# Antibody replacements against a NIPSNAP domain-containing protein

The surface covered by this antibody Fv consisted of a helical stretch bearing charged and hydrophobic side chains, the loop after it and part of a strand. It belonged to a NIPSNAP domain-containing protein from Actinomycetes. Nothing here was made or assayed, and all structures and binding effects are predictions.

Target sequence: MHVRVTRYRLLPGTTEKAMALVKEHWIPMIRDAEGFRGFELMVSETDELIGILRFQTGDQGLAALEQSREWVFHHFGDLLAQPSEVLMGTIELEAWPTKGPTGS

Starting design: VH: EVQLVESGGGLVQPDGSLRLSCAVSGYTFNKNIYWNWIRQAPGKGLEWVASVKYDGTANYNPSVKGRITISRDDSKNTFYLQMNSLRAEDTAVYYCARTLSVDEVFGTDVWGQGTLVTVSS VL: DIQLTQSPSSLSASVGDRVTITCRASQSVSYNYVNYLNWYQQKPGKAPKLLIYAASILRSGVPSRFSGSGSGTDFTLTISSLQPEDFATYYCQQDYDDSSTFGQGTKVEIK

The predicted pose of the binder on its target:
């Protein structure tokens, strides 16, 4: 599982426009890409928009992003107040609930 | 639509000074943008001269260090190139240009038309 | 200081030809899966036009016959079928560090 975390610092008043662009245009571009495992978009406690993109492999993620980079550059770039920050890596350890409340 | 328009070029004597202006329209200055001056001597290739980041940090080509200052005025949507102690090798067309950064990728996607600076011998 | 060397410095080609231009950097311009190398087209008397950024991403409005590839120190611009409007000078540019550098240019001429 390869994960890309992108922090976007948006211009004031553009959060709903940015989220609509992601939902209506960007997600459809990448959701059928080979290896797509999920995408989450959160608003941080400091009002930053954070995208969390999951692919089975890093190469699959980069290929899917390459298909959408120009669209993002063209439409999303003018909504940013600052350069975006990106962190990428592979999930090496995860833990999930094993059972409901009666487990020992 | 973003447009960049240079002005202030012309003929100048050696050791003279000149200030170039780049007027930006169709866009408000923000922090995801870097502003550049790039020059091209007659019949030669492109040479980066200077850039200024959103935080005011300026970077310069070593070939012009100490003679050139880039600056910006957000209230006028304009950035400048102050050129001092001009020499014959500074004769060139000077372009202003915008570099946009998205998702760690950078592109100098908007260029002005260029303004000619001629340093007489 | 990162130096970019383009090859060839000039070439002559016919309409319909496949054209390949290389750009070699004196050190890697790749970091964290990003290639900080751009390609520009410049016609006489005109400002440069961004064709490709991040080595391989085609700018909107640029014809699909243009493509870019490479990583690290070695990069290539390809025109799959040369058209009359493609006769121009092509530049690579790195933006890996705080001081940008251009290649010396490759002039593509009609044979």
């Amino acid at each position: 599982m390869h994960v890309r975390v992108t922090r976007y610092r948006l211009l004031p008043g553009t959060t709903e426009k940015a989220m609509a662009l992601v939902k209506e245009h960007w997600i459809p571009m990448i959701r059928d890409a080979e290896g797509f495992r999920g995408f989450e978009l959160m608003v941080s406690e400091t009002d930053e928009l954070i995208g969390i993109l999951r692919f089975q492999t890093g190469d699959q993620g980069l290929a899917a992003l390459e298909q959408s980079r120009e669209w993002v550059f063209h439409h999303f770039g003018d909504l940013l107040a600052q350069p975006s920050e990106v962190l990428m890596g592979t999930i090496e350890l995860e833990a999930w609930p094993t059972k409901g409340p009666t487990g020992s | 639509e973003v447009q960049l328009v240079e002005s202030g070029g012309g003929l100048v004597q050696p050791d003279g000074s000149l200030r170039l202006s780049c007027a930006v329209s169709g866009y408000t200055f923000n922090k995801n943008i870097y502003w550049n001056w790039i020059r091209q001597a007659p019949g030669k290739g492109l040479e980066w001269v200077a850039s200024v980041k959103y935080d005011g940090t300026a970077n310069y080509n070593p070939s012009v260090k100490g003679r050139i200052t880039i600056s910006r005025d957000d209230s006028k949507n304009t950035f400048y190139l102050q050129m001092n102690s001009l020499r014959a090798e500074d004769t060139a067309v000077y372009y202003c240009a915008r570099t946009l950064s998205v998702d760690e990728v950078f592109g100098t996607d908007v260029w002005g038309q260029g303004t000619l600076v001629t340093v007489s011998s | 200081d990162i130096q970019l060397t383009q090859s060839p410095s000039s070439l002559s080609a016919s309409v319909g030809d496949r054209v390949t231009i290389t750009c070699r950097a004196s050190q890697s311009v790749s970091y964290n899966y990003v290639n900080y190398l751009n390609w520009y087209q410049q016609k006489p008397g005109k400002a440069p036009k961004l064709l490709i950024y991040a080595a391989s991403i085609l700018r909107s409005g640029v014809p699909s016959r243009f493509s870019g590839s490479g990583s690290g120190t070695d990069f290539t611009l390809t025109i799959s079928s040369l058209q009359p409007e493609d006769f121009a000078t092509y530049y690579c540019q790195q933006d890996y560090d705080d001081s940008s550098t251009f290649g010396q240019g490759t002039k593509v001429e009609i044979k």

HC and LC mark the binder's heavy and light chains, each numbered sequentially; residues without a prefix are the target's. Each candidate was built on and compared with the baseline, the best design up to that point.

## HC Ser101 to His and HC Val105 to Gln

In CDR-H3, HC Ser101 grazed Leu80 and Pro83, while HC Val105 rested against Arg69. The candidate ranked lower. It yielded no reliable binding pose, so neither replacement could be singled out.

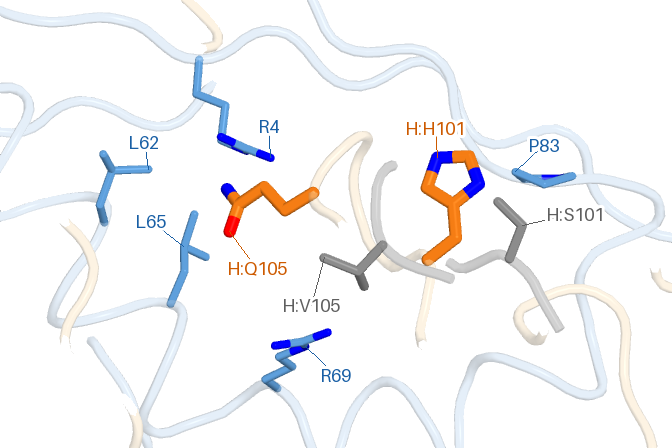
HC Ser101 to His and HC Val105 to Gln near Arg69 and Pro83, with old side chains gray, new ones orange and target residues blue. The close-ups each come from a single predicted structure, whose polar contacts are dashed; the text follows the consensus of the predictions, so the two can differ.

## HC Leu100 to Met and HC Ser101 to Trp

HC Leu100 lay against Phe73 and Gly77, beside the lightly engaged HC Ser101. This pair gave a better predicted binder and became the baseline.

Methionine kept the leucine's contacts, and tryptophan settled against Pro83. Nearby, HC Asp103 and HC Glu104 gained salt bridges to Arg4. Aromatic rings stack well on proline, which may have steadied the loop.

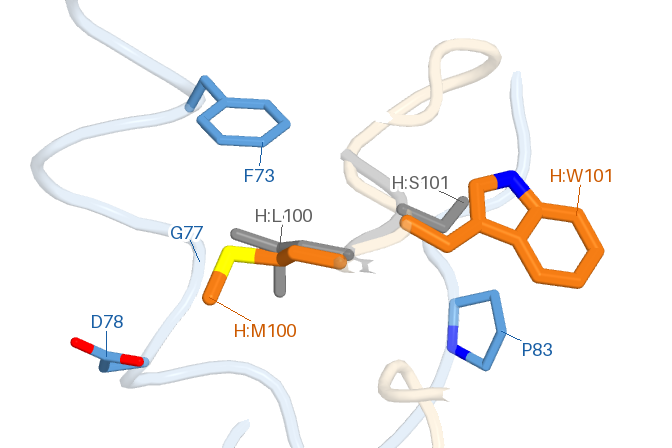
HC Leu100 to Met and HC Ser101 to Trp beside Phe73, Gly77 and Pro83.

## HC Ile33 to Val

HC Ile33, in CDR-H1, had no lasting contact with the target. Shortening it was predicted to be deleterious. Valine made no steady contact either, leaving the result unexplained by the interface.

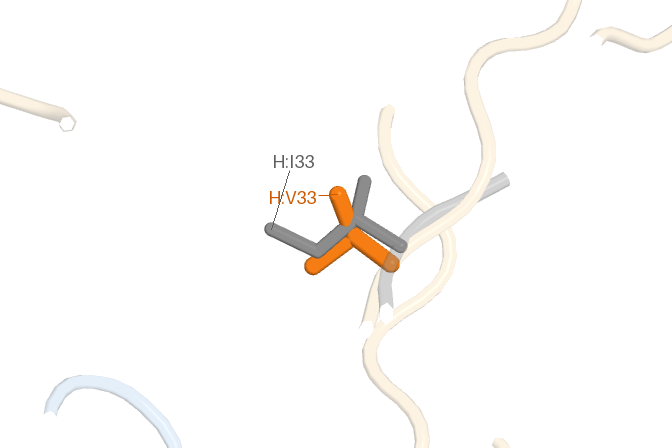
HC Ile33 to Val, with no target residue close enough to draw.

## HC Asn32 to Arg and LC Ser56 to Lys

HC Asn32, in CDR-H1, hydrogen-bonded to the Gly77 backbone and nestled against Leu80, Gln82 and Pro83. LC Ser56, in CDR-L2, only brushed Glu66. The candidate ranked far lower, with no dependable pose. Arginine may have been too long for the asparagine's niche, though the lysine could also have contributed.

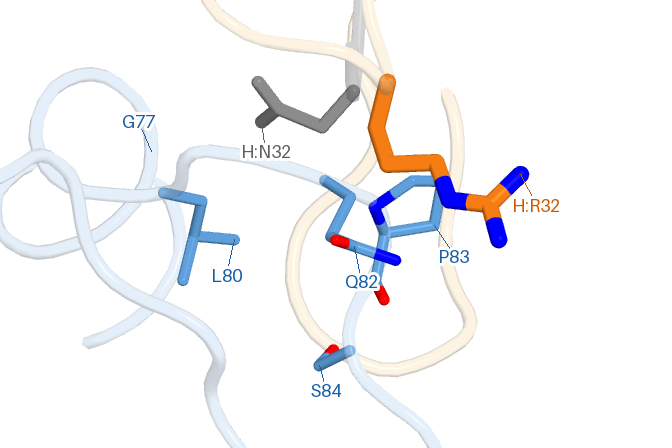
HC Asn32 to Arg, laid onto the baseline pose, near Gly77, Leu80, Gln82 and Pro83.

## HC Asn32 to His and LC Arg59 to Glu

Along with the asparagine anchored at Gly77, this candidate replaced LC Arg59, a CDR-L2 residue that formed a salt bridge with Glu70 and leaned on Phe73. It was a much poorer predicted binder and could not be placed confidently. Glutamate would be expected to repel Glu70, and a histidine ring might not reproduce the amide's hydrogen-bond geometry.

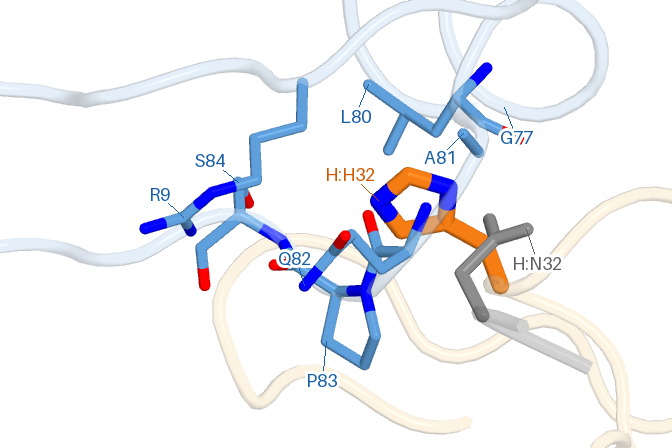
HC Asn32 to His, laid onto the baseline pose, beside Gly77 and Leu80 through Ser84.

## HC Asn32 to Leu and HC Glu104 to Gln

HC Asn32 held the Gly77 backbone, while HC Glu104, in CDR-H3, paired with Arg4 and Arg69 and touched Val86. The replacements were predicted to be strongly deleterious, and no trustworthy pose emerged.

Both roughly preserved size, but leucine's side chain cannot hydrogen-bond and glutamine lacks charge. The three failures involving HC Asn32 suggested that it mattered, although each included a second replacement.

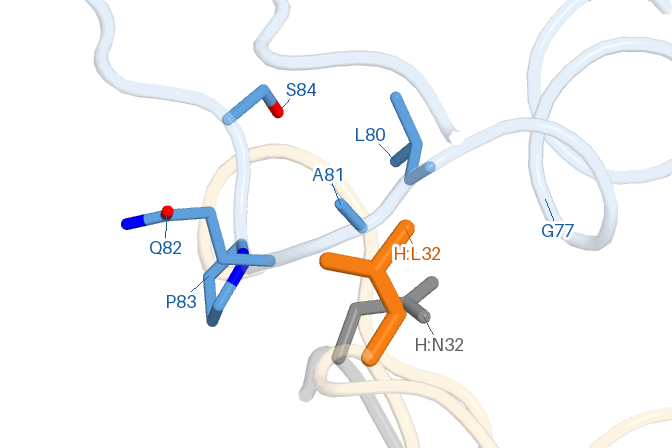
HC Asn32 to Leu, laid onto the baseline pose, near Gly77, Leu80 and Pro83.

## HC Asp103 to Phe and HC Asp109 to Leu

In CDR-H3, HC Asp103 formed a salt bridge with Arg4, hydrogen-bonded to Tyr8 and Ser84, and touched Val86. HC Asp109 sat against Phe73. This candidate ranked far below the baseline and lacked a credible pose. Phenylalanine could not supply the aspartate's polar side-chain bonds, a plausible cause, but losing HC Asp109 might also have disturbed the loop's base.

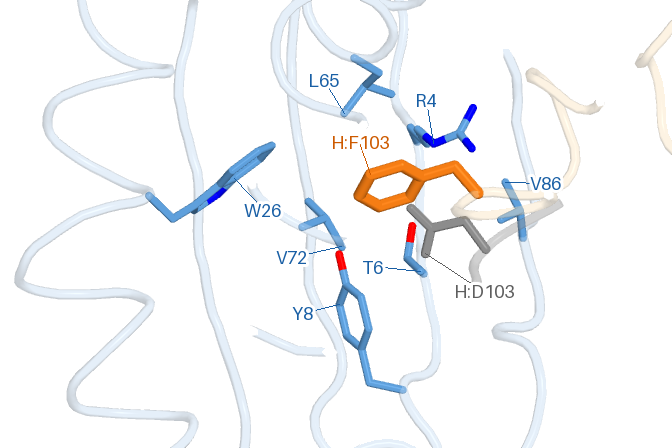
HC Asp103 to Phe among Arg4, Tyr8, Val72 and Val86.

## HC Met100 to Leu

HC Met100 covered Phe73 and Gly77. Restoring leucine was predicted to be neutral, and methionine stayed in the baseline. Leucine made the same contacts, so either hydrophobic side chain appeared adequate. This pointed to HC Trp101 as the source of the earlier gain.

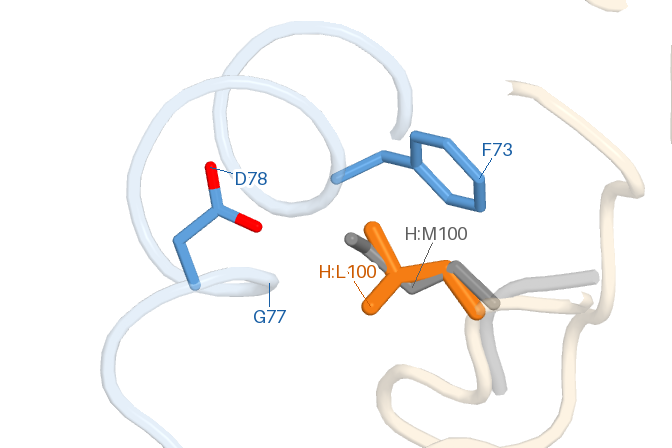
HC Met100 to Leu beside Phe73, Gly77 and Asp78.

## HC Phe29 to Gly

HC Phe29, in CDR-H1, made only glancing contact with Leu11. With glycine there, the design ranked higher and became the baseline.

Glycine was just as marginal a contact, but its neighbors rearranged. HC Thr28 gained a hydrogen bond to the Asp78 backbone, HC Asn30 exchanged its bond to Leu80 for contact with Asp78, and HC Lys31 switched its backbone bond from Ala81 to Leu80. Less bulk and more backbone freedom probably let the loop settle differently.

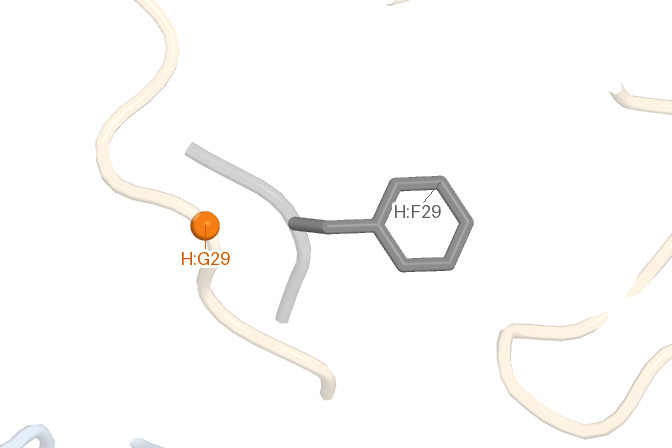
HC Phe29 to Gly, with no target residue within drawing range.

## LC Tyr33 to Phe and LC Arg59 to Tyr

LC Tyr33, in CDR-L1, lay on Leu62, Leu65 and Met88, while LC Arg59 engaged Glu70 and Phe73. The result was a poorer predicted binder.

Phenylalanine kept only Leu62 from that patch and made a backbone hydrogen bond to Arg69. The new tyrosine retained Phe73 but lost the salt bridge, and LC Tyr53 and the LC Ser60 backbone also lost hydrogen bonds to Glu70. That weakened network likely contributed, despite new bonds to Glu66 and His74.

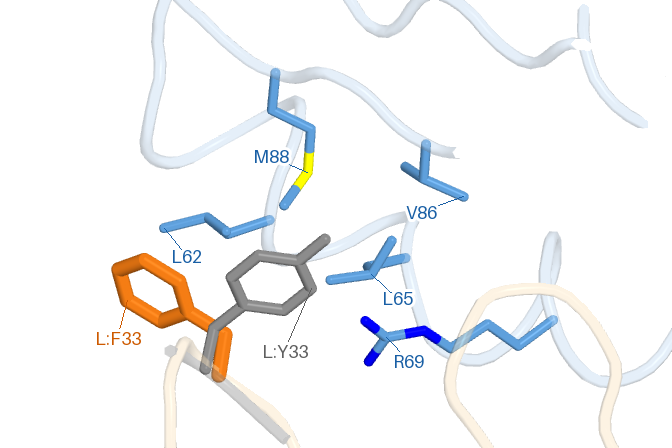
LC Tyr33 to Phe near Leu62, Leu65, Arg69 and Met88.

## HC Gly29 to Ser and HC Arg98 to Lys

HC Gly29 scarcely reached Leu11, and HC Arg98, in CDR-H3, formed a salt bridge with Asp78. These modest replacements ranked far lower, leaving the pose uncertain. Lysine kept the charge but may have lacked arginine's reach and bonding geometry; serine may also have restricted CDR-H1.

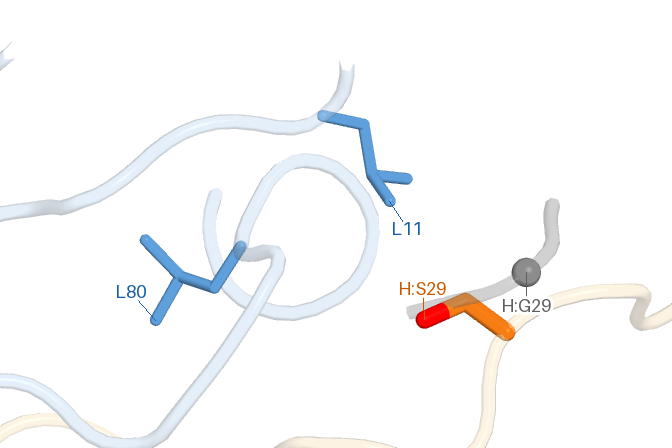
HC Gly29 to Ser near Leu11 and Leu80.

## HC Tyr27 to Arg and HC Asn30 to Gly

In the baseline's CDR-H1, HC Tyr27 had no stable target contact, while HC Asn30 bonded to the Gly77 backbone and touched Asp78. The pair was predicted to be beneficial and was carried forward.

Arginine lay against Asp78, a favorable charge match, although no salt bridge appeared. Glycine bonded backbone to backbone with Leu80, HC Lys31 returned its backbone bond to Ala81, and HC Thr28 released Asp78. Closer main-chain pairing may have helped, but neither replacement was assessed alone.

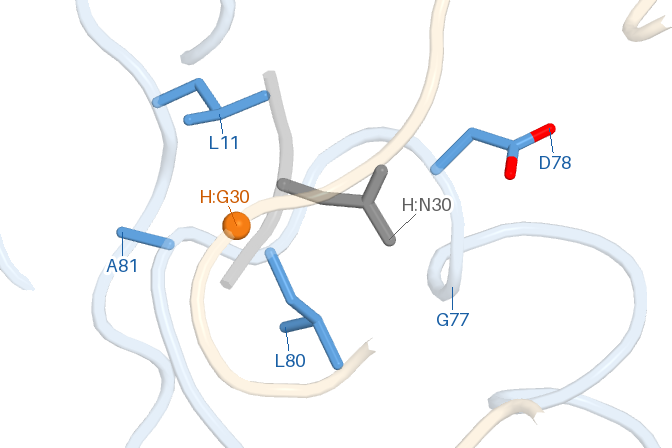
HC Asn30 to Gly beside Gly77, Asp78, Leu80 and Ala81.

## HC Trp101 to Leu and LC Tyr31 to Glu

HC Trp101 rested on Pro83, whereas LC Tyr31, in CDR-L1, had no persistent contact. The candidate ranked lower. Leucine still reached Pro83 and glutamate found no steady partner. HC Asp103 and HC Glu104 lost their salt bridges to Arg69, though that need not have been the cause.

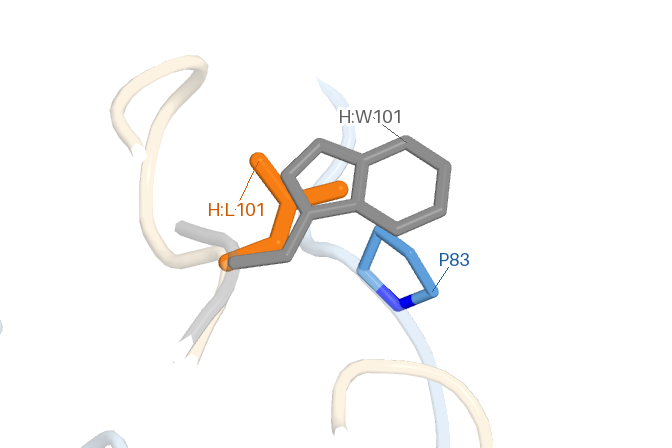
HC Trp101 to Leu beside Pro83.

## HC Trp101 to Leu and LC Ile57 to Thr

Here the replacement over Pro83 was combined with one at LC Ile57, which touched Glu66 and Arg69 from CDR-L2. The candidate ranked about level with the baseline, which was retained.

Leucine again contacted Pro83, and the same salt bridges disappeared. Threonine hydrogen-bonded to Arg69 and touched Glu70. Either that compensated for losing tryptophan, or leucine was adequate and LC Glu31 had caused the previous decline.

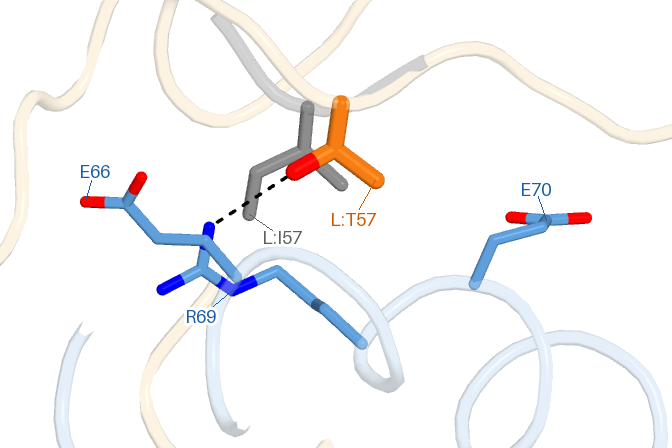
LC Ile57 to Thr near Glu66, Arg69 and Glu70.

## LC Ser56 to Asn

In this baseline, LC Ser56 hydrogen-bonded to Glu66. Asparagine made it a poorer predicted binder. The new side chain held no steady contact, and HC Asp103 lost its salt bridge to Arg69. Serine's short hydroxyl probably suited the spacing to Glu66 better.

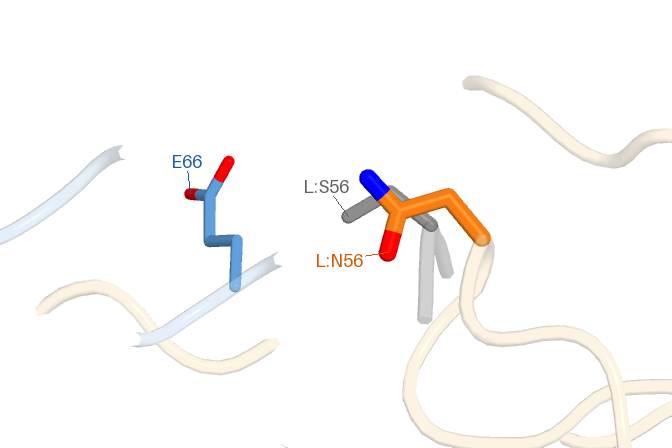
LC Ser56 to Asn beside Glu66.

## What the predictions favor at this surface

The best design carried HC Tyr27 to Arg, HC Phe29 to Gly, HC Asn30 to Gly, HC Leu100 to Met and HC Ser101 to Trp. It ranked far higher than the start, with moderate confidence in its modelled interface.

Final design: VH: EVQLVESGGGLVQPDGSLRLSCAVSGRTGGKNIYWNWIRQAPGKGLEWVASVKYDGTANYNPSVKGRITISRDDSKNTFYLQMNSLRAEDTAVYYCARTMWVDEVFGTDVWGQGTLVTVSS VL: DIQLTQSPSSLSASVGDRVTITCRASQSVSYNYVNYLNWYQQKPGKAPKLLIYAASILRSGVPSRFSGSGSGTDFTLTISSLQPEDFATYYCQQDYDDSSTFGQGTKVEIK

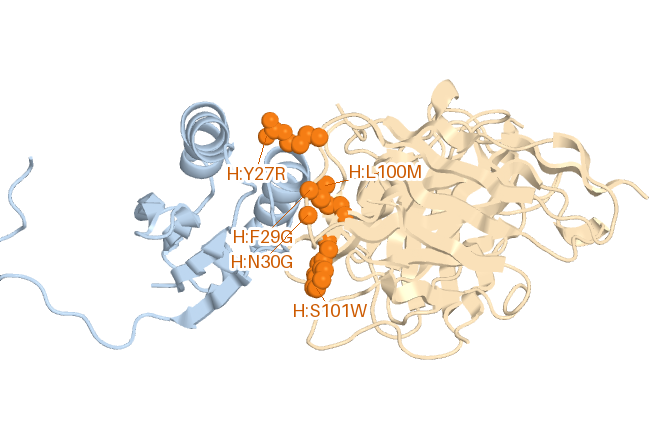
The final complex, with the target pale blue, the binder pale orange and side chains differing from the start as orange spheres.

Along the target's loop, the predictions favored backbone recognition: glycines at HC 29 and 30, main-chain pairing with Leu80 and Ala81, and HC Asn32 bonding to Gly77. They favored hydrophobic cover for Phe73 from methionine or leucine at HC 100, supported by HC Val102, and for Pro83 from tryptophan, or possibly leucine, at HC 101.

The preferred design matched charges, with HC Arg27 and HC Arg98 at Asp78, HC Asp103 and HC Glu104 at Arg69, and LC Arg59 at Glu70. Hydroxyls completed the interface, from LC Tyr53 and LC Ser60 at Glu70 and LC Ser56 at Glu66.

The predictions argued against shortening HC Ile33 or enlarging LC Ser56. They also discouraged replacing HC Asn32, HC Arg98, LC Arg59 or the CDR-H3 acids, although that evidence came entirely from paired replacements.